# Refining a minibinder against a bacterial phosphate acetyl/butaryl transferase domain

The target is a bacterial protein containing a phosphate acetyl/butaryl transferase domain.

Target sequence: MSDIFILEYPDRADNKFVMITDGGMTLAPDLRNKVELINNAVDVAHALGNPNPKVAVLSATEFVVHNLPSTLDAAALAKMNERGQIKGCVVDGPLALDNALSQQAAEEKGIKSSVAGHAEILVAANIESANSLAKSTTYFASLPLAHVIVGGRVPILIPSRADKRDAKLFSIALGMIMSEFYKSMDEA

The starting design is a helical minibinder of 67 residues: GLYEALLEFLTENPGSDKSADELFEEFEDFIRENYPDEDTMFVLEFDPEGLRFIFRPMLMNFRRQAQ

Predicted structure:
């Protein structure tokens, strides 16, 4: 099971909706856990009508650095996608957040990638970074946010707890959509 | 159910030049007329803004596929 946040990122013309995982369930994901995080987020993207989402595996740098394990995982996940071990998406990493979201930032660093600058799913290194990133959109930017827990037999609805701030968390509609989506897959 | 309603409505309306807000209002009426089941109506009553929020990325995706 994994927790998936959806937010609107207003400064991109190509796709203004970005997912972040895992900010609520998977504490310190290893490589195998990160494959599951990707598969679950890809299911959400597919349910929402995006048949081939672009997945960025986040780290602090675009280079593979042996003493920063998130970069090793990112490189492995990208290669696993290339070899067909992770399907229904395009995976790249390591990417820093700016390289994942901003085409200009990626170009300035010379990153050649169909994902860089166009990421639609962000896989964070751990729960603390994912949770902080997702909540920064709420508390610093007042962006609306939806989330759902998926990858169990039944999606878990997290009721919106309308914050005293302007930001809102929308969960019921997304949970119902994912419940129906997984039912249709099981019956097929 | 709600997902079925979304897929049906968006498949039939991807080429419209109406705004997402205008189409969402039409979608609400579409639900009331064609999918008045208790679970779908529950979402419309208790999370209409969440439904509107999710409708927008779905509409964008369906419009892109229609082109």
């Amino acid at each position: 099971m994994s927790d998936i946040f959806i937010l609107e990122y207003p400064d991109r013309a190509d796709n203004k909706f970005v997912m972040i995982t895992d900010g609520g369930m998977t504490l310190a994901p290893d490589l195998r856990n990160k494959v599951e995080l990707i598969n679950n987020a890809v299911d959400v993207a597919h349910a929402l009508g995006n048949p081939n989402p672009k997945v960025a595996v986040l780290s602090a740098t675009e280079f593979v650095v042996h003493n920063l394990p998130s970069t090793l995982d990112a490189a492995a996940l990208a290669k696993m996608n290339e070899r067909g071990q992770i399907k229904g998406c395009v995976v790249d990493g390591p990417l820093a957040l700016d390289n994942a979201l901003s085409q200009q930032a990626a170009e300035e660093k010379g990153i050649k990638s169909s994902v860089a600058g166009h990421a639609e799913i962000l896989v964070a290194a751990n729960i603390e970074s994912a949770n902080s990133l997702a909540k920064s959109t709420t508390y610093f930017a007042s962006l609306p946010l939806a989330h759902v827990i998926v990858g169990g037999r039944v999606p878990i609805l997290i009721p919106s707890r309308a914050d005293k701030r302007d930001a809102k968390l929308f969960s019921i509609a997304l949970g119902m959509i994912m419940s129906e989506f997984y039912k249709s897959m099981d019956e097929a | 159910g709600l997902y079925e309603a979304l897929l049906e409505f968006l498949t039939e309306n991807p080429g419209s030049d109406k705004s997402a807000d205008e189409l969402f209002e039409e979608f609400e009426d579409f639900i009331r007329e064609n999918y008045p089941d208790e679970d779908t109506m529950f979402v419309l009553e208790f999370d209409p803004e969440g439904l509107r929020f999710i409708f927008r990325p779905m509409l964008m995706n369906f419009r892109r596929q229609a082109q």

The site on the target includes a largely hydrophobic helical face from I172 to F181, a helix end and loop from A47 to P51, and a strand surface bearing I6, E8, F17 and A146. All structures and binding outcomes here come from computation, and none from measurement.

Each candidate makes substitutions in the template, the best design so far, and is compared with it.

## 1. L2E+I54V

In the binder's first helix, L2 touches target I177 and makes a backbone hydrogen bond to E180. I54, in its fourth helix, meets target L174 and I177. The L2E+I54V variant is predicted to bind far less strongly than the template.

No reliable complex emerges. Placing a charge beside I177 while shortening another hydrophobic side chain may weaken the packing. Neither substitution is kept.

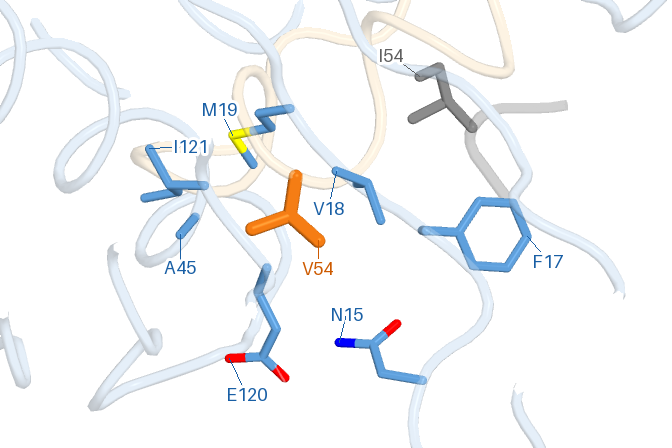
I54V overlaid on the template's pose, with the old side chain gray, the new one orange, and target residues including F17, M19 and A45 blue. In every panel, a dashed line is a polar contact in that particular model; only those that persist from model to model count as bonds in the text.

## 2. Y3T+E49M

Binder Y3 lies against target A47, I177, E180 and F181 and hydrogen-bonds to the A47 backbone. Binder E49 forms a salt bridge with target K168 and touches F170. Carrying Y3T+E49M, the binder is greatly impaired in predicted binding.

Its placement is uncertain. Threonine probably cannot span the surface that the aromatic ring covers, although E49M may contribute. The template stays.

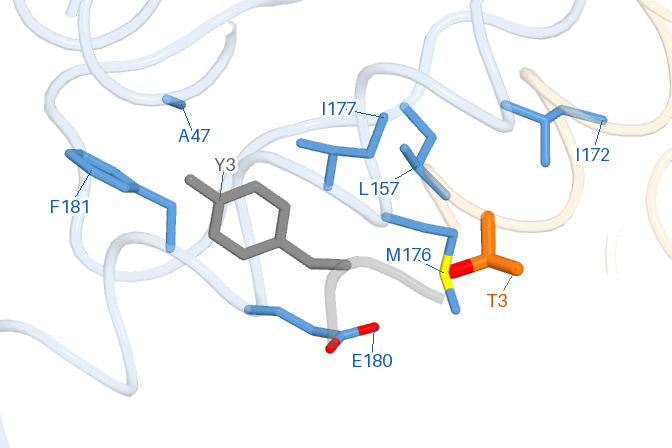
Y3T overlaid on the template's pose, with target A47, I177, E180 and F181.

## 3. L2M+L51I

Binder L2 rests against target I177, and binder L51 against target A173. Due to L2M+L51I, the modelled interaction is severely undermined.

There is no dependable structure to explain the loss. Both substitutions remain hydrophobic, so side-chain shape may matter at one or both positions. The pair is discarded.

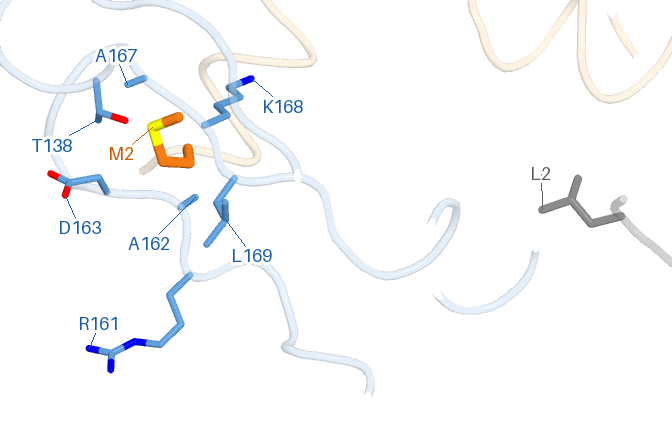
L2M overlaid on the template's pose, with target A167, K168 and L169.

## 4. L6R+R64T

Binder L6 contacts target I177, while binder R64 hydrogen-bonds to the backbone of target D14. Assessed against the target, L6R+R64T is expected to bind much more weakly than the template.

Without a trustworthy pose, the cause stays open: a long, positive arginine may fit poorly, or threonine may lack the necessary reach. The starting design remains the template.

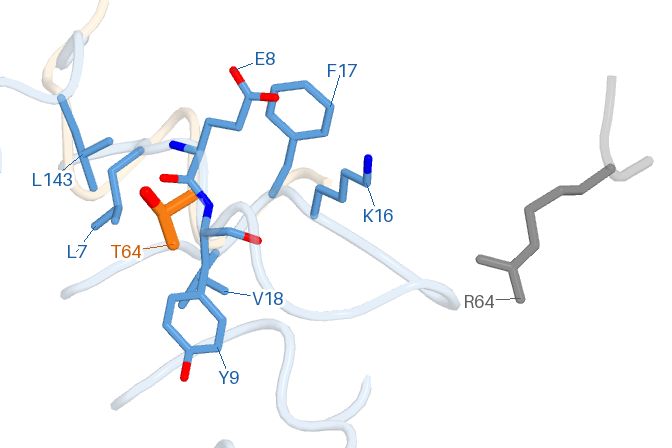
R64T overlaid on the template's pose, with target E8, K16 and F17.

## 5. Y3W+P57N

Binder Y3 sits among target A47, I177, E180 and F181, and binder P57 touches target F17. With Y3W+P57N, the binder is improved in predicted binding.

W3 and N57 keep those partners. Binder F53 trades target L7 for E8, and binder R64 loses its bond to target D14. Tryptophan may fill its site more fully, or removing proline may relax the fourth helix. This candidate becomes the template.

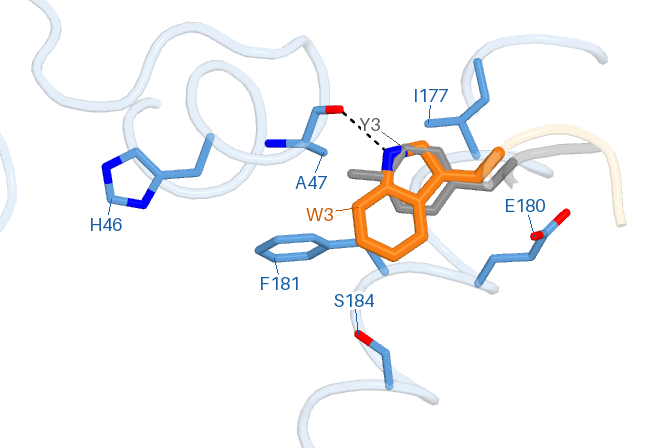
Y3W with target A47, I177, E180, F181 and S184.

## 6. W3Y+M58Y

Binder W3 occupies the site between target A47 and F181, while binder M58 leans on target L48. W3Y+M58Y is predicted to undermine the interaction sharply.

The complex cannot be placed with confidence. Since tyrosine fits at position 3 in the starting design, a rigid ring replacing flexible M58 is the likelier problem, though it is not tested alone. Neither change is retained.

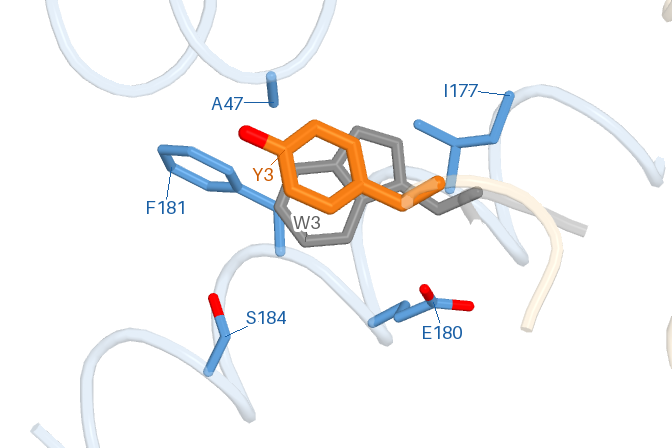
W3Y with target A47, I177 and F181.

## 7. V43Q+E49D

In the binder's third helix, V43 contacts target A173 and M176. Binder E49 only grazes target F170 in this template. The V43Q+E49D variant is computed to bind less strongly.

Q43 keeps M176 but loses A173, and D49 has no stable partner. Binder L2 leaves target I177, and binder E4 nears the like-charged target E180. A longer polar side chain may suit this hydrophobic patch poorly, despite new packing by binder F46. The template stands.

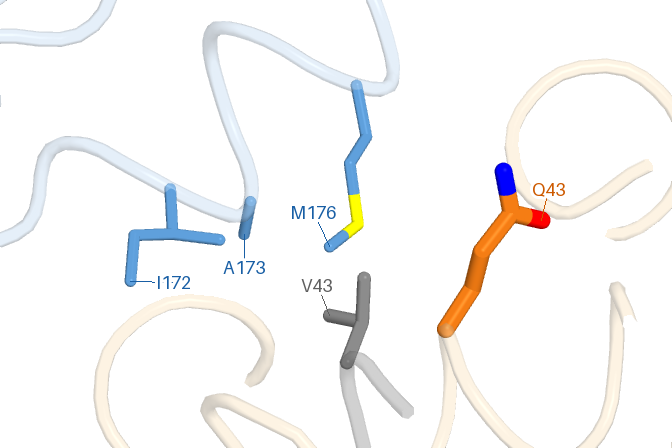
V43Q with target I172, A173 and M176.

## 8. D39Y+F53V

Binder D39 touches target M176, and binder F53 nestles among target I6, E8, F17, P144 and A146. Carrying D39Y+F53V, the binder is heavily impaired in modelled binding.

No convincing pose is found. Valine is probably too short to replace the ring across this broad patch, although the added bulk at position 39 could also interfere. Both are dropped.

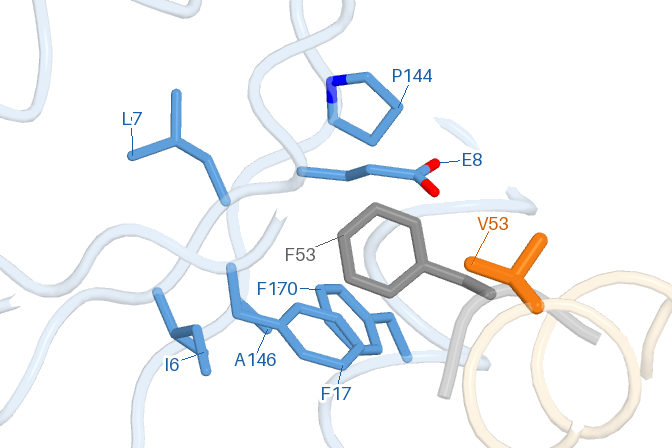
F53V with target I6, F17, P144 and A146.

## 9. L6E+F42Y

Binder L6 meets target I177, and binder F42 meets target I172. Under L6E+F42Y, the predicted interaction is essentially undisturbed.

E6 and Y42 keep the same partners, while binder D39 parts from target M176. Glutamate's methylene groups and tyrosine's ring plausibly preserve the packing, leaving their polar tips in solvent. With no clear gain, the template is unchanged.

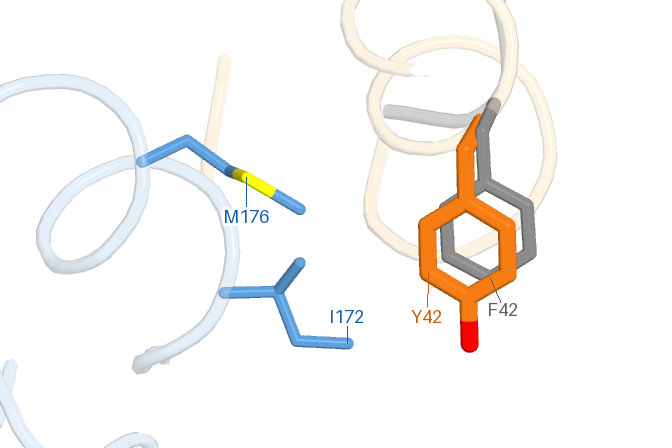
F42Y with target I172 and M176.

## 10. E4A+F53R

Binder E4 makes a backbone hydrogen bond to target E180, and binder F53 covers the patch around target F17 and A146. The E4A+F53R variant is predicted to bind less strongly than the template.

A4 preserves the backbone bond. R53 forms a salt bridge with target E8 and touches F17, P144 and F170, but gives up I6 and A146. The charge pair may not repay the lost aromatic packing. The candidate is set aside.

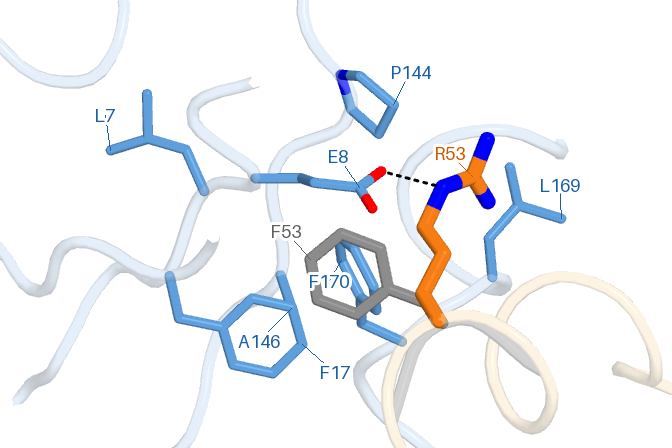
F53R with target E8, F17, P144 and F170.

## 11. D47V+F53L

In a binder loop, D47 touches target I172 and hydrogen-bonds to the A173 backbone. Binder F53 lies against the target's strands. With D47V+F53L, computed binding is greatly impaired.

V47 contacts target L169 instead, and L53 merely brushes target E8, F17 and F170. Binder L51 and M60 also lose their partners. This suggests a shifted interface in which hydrophobicity alone cannot replace the original fit. The template holds.

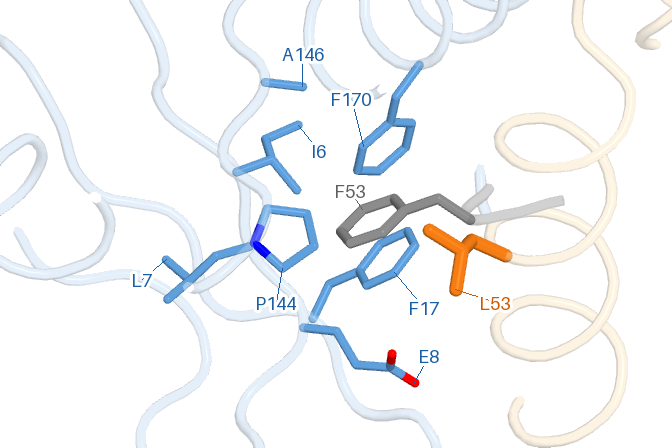
F53L with target E8, F17, A146 and F170.

## 12. W3Y+F42E

Binder W3 hydrogen-bonds to the backbone of target A47 and lies against I177, E180 and F181. Binder F42 contacts target I172. W3Y+F42E leaves the modelled interaction about as it was.

Y3 reproduces the tryptophan's contacts, while E42 finds no lasting partner. Apparently either ring serves at position 3, and the ring at 42 is dispensable. This also adds to the suspicion of M58Y in candidate 6. The template keeps W3 and F42.

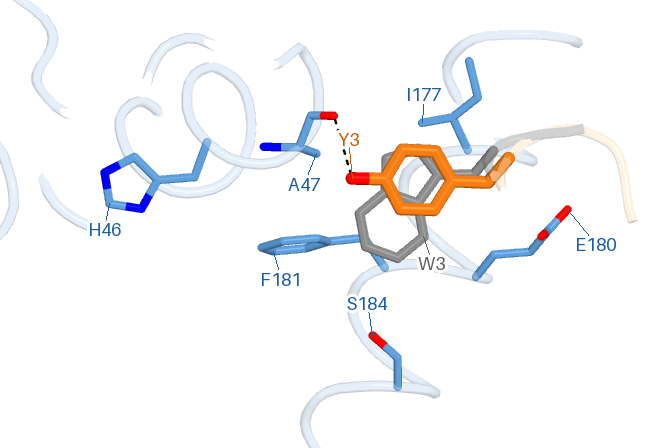
W3Y with target A47, I177, E180 and F181.

## 13. D47S+E49Q

Binder D47 sits by target I172 and A173, and binder E49 lightly touches target F170. The D47S+E49Q variant is expected to bind far less strongly than the template.

No reliable arrangement is obtained. Both substitutions remove negative charge near target K168 and the start of a target helix, where acidic groups are often favorable, which may explain the loss. Neither is carried forward.

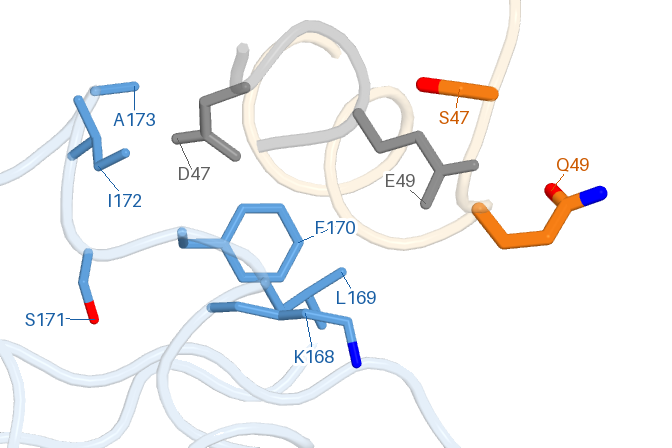
D47S+E49Q overlaid on the template's pose, with target K168, F170, I172 and A173.

## 14. M58R+N61I

Binder M58 contacts target L48. Binder N61 hydrogen-bonds to that residue's backbone and touches target G49 and N50. Carrying M58R+N61I, the binder is severely impaired in predicted binding.

The pose is too uncertain to reveal new contacts. Arginine brings charge toward a leucine, and isoleucine's side chain cannot hydrogen-bond, so either could be responsible. The template stays.

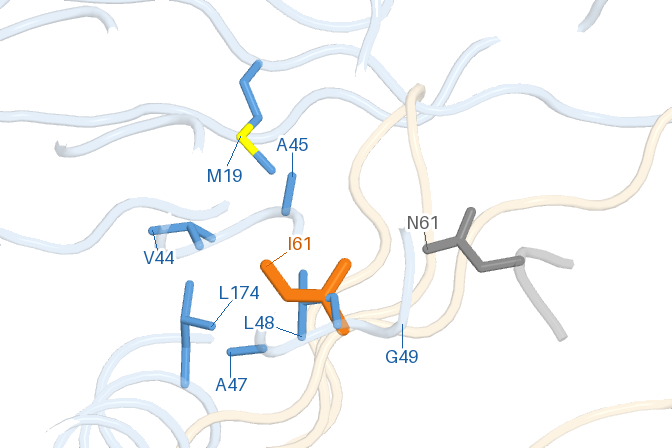
N61I overlaid on the template's pose, with target A47, L48 and G49.

## 15. R56Y+F62Q

Binder R56 forms a salt bridge with target E8, while binder F62 skims target G49. Due to R56Y+F62Q, the computed interaction is undermined.

Y56 only grazes target F17, Q62 has no persistent contact, and binder F53 separates from target E8. Losing the charge pair is a plausible cause, though F62Q may share the blame. Both are rejected.

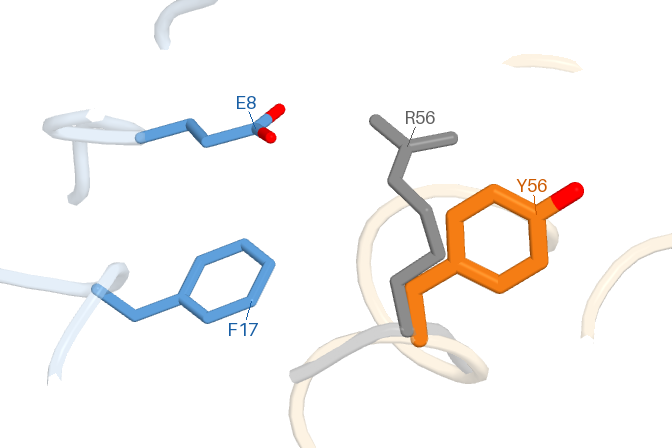
R56Y with target E8 and F17.

## 16. V43A+M60Q

Binder V43 touches target A173 and M176, and binder M60 touches target F17. The V43A+M60Q variant is predicted to bind more strongly than the template.

Q60 retains F17 and adds a hydrogen bond to the backbone of target N15. A43 keeps only A173, while binder L2 and F42 now reach M176. The new bond, closer packing around alanine, or both may outweigh losses that include binder D47's bond to A173. This candidate becomes the template.

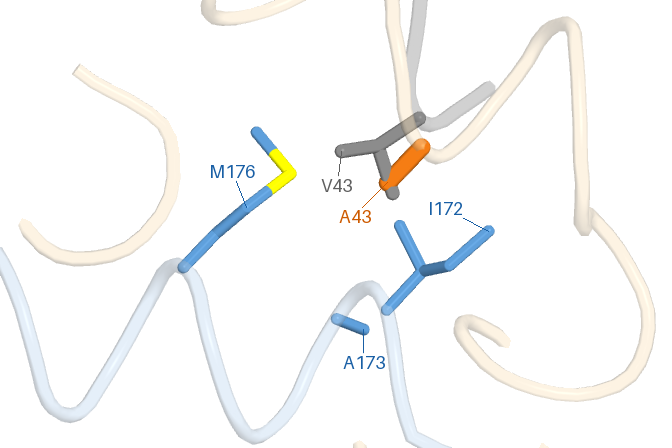
V43A with target I172, A173 and M176.

## 17. F27L+F62Y

F27, in the binder's second helix, makes no regular contact with the target, while binder F62 rests on target G49. With F27L+F62Y, the binder is greatly impaired in expected binding.

L27 stays off the interface. Y62 keeps G49 and gains a hydrogen bond to the target A47 backbone, but binder E49 loses the template's salt bridge to target K168, and Q60 its bond to target N15. Altered packing within the binder, or the new hydroxyl, may displace the fourth helix. Neither change is adopted.

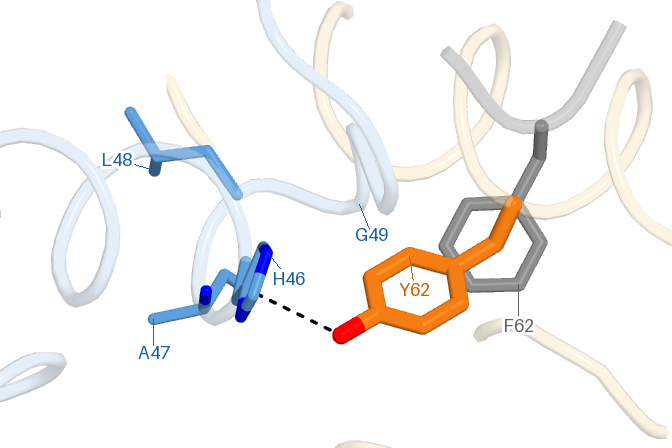
F62Y with target A47, L48 and G49.

## 18. L6V+F42Y

Binder L6 contacts target I177, and binder F42 spans target I172 and M176. Under L6V+F42Y, the predicted interaction is largely undisturbed.

Y42 keeps both partners, whereas V6 no longer reaches the target consistently. As in candidate 9, the leucine seems to contribute little. The template is retained.

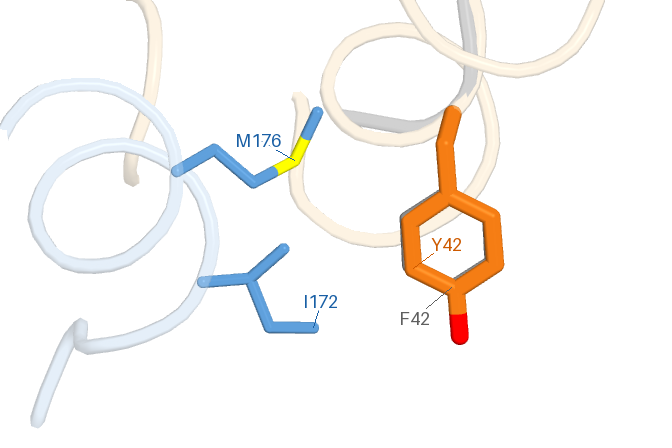
F42Y beside target I172 and M176.

## What the target wants from a binder

The best design is candidate 16, carrying Y3W+V43A+P57N+M60Q. Its interface is modelled with confidence, and it is predicted to bind far more strongly than the starting design.

Final sequence: GLWEALLEFLTENPGSDKSADELFEEFEDFIRENYPDEDTMFALEFDPEGLRFIFRNMLQNFRRQAQ

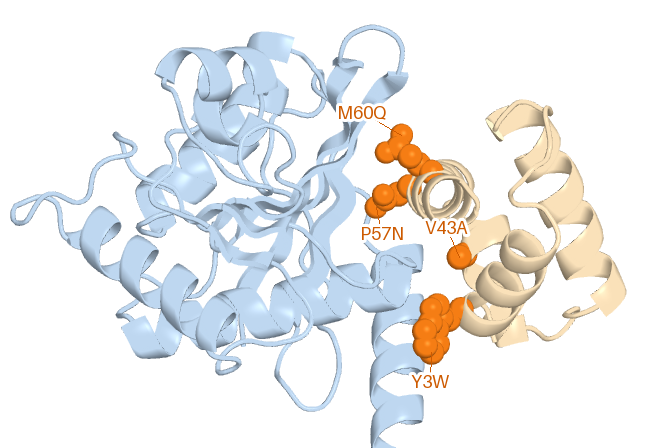
The final complex, with the target pale blue, the binder pale orange, and side chains that differ from the start as orange spheres.

The predictions favor aromatic anchors on the binder: tryptophan or tyrosine at 3, between target A47 and F181, and phenylalanine at 53, against the target's strands. Along the target helix they favor hydrophobic binder residues L2, L51 and I54, a small side chain at 43, and acidic D47 and E49 near the helix's start.

On the binder's fourth helix, they favor R56 opposite target E8, methionine at 58, asparagine at 57, and amides at 60 and 61 that reach the target backbone. Because the substitutions come in pairs, these individual preferences remain inferences.

Binder position 42 is permissive, and position 6 accepts glutamate or valine, although the candidate with arginine there fares badly. The predictions argue against giving up either aromatic anchor, neutralizing the acidic pair, or putting tyrosine or arginine at 58. They also counsel caution with conservative swaps and with residues away from the interface, such as binder F27, and they do not reliably reward a new hydrogen bond or salt bridge gained at the expense of existing contacts.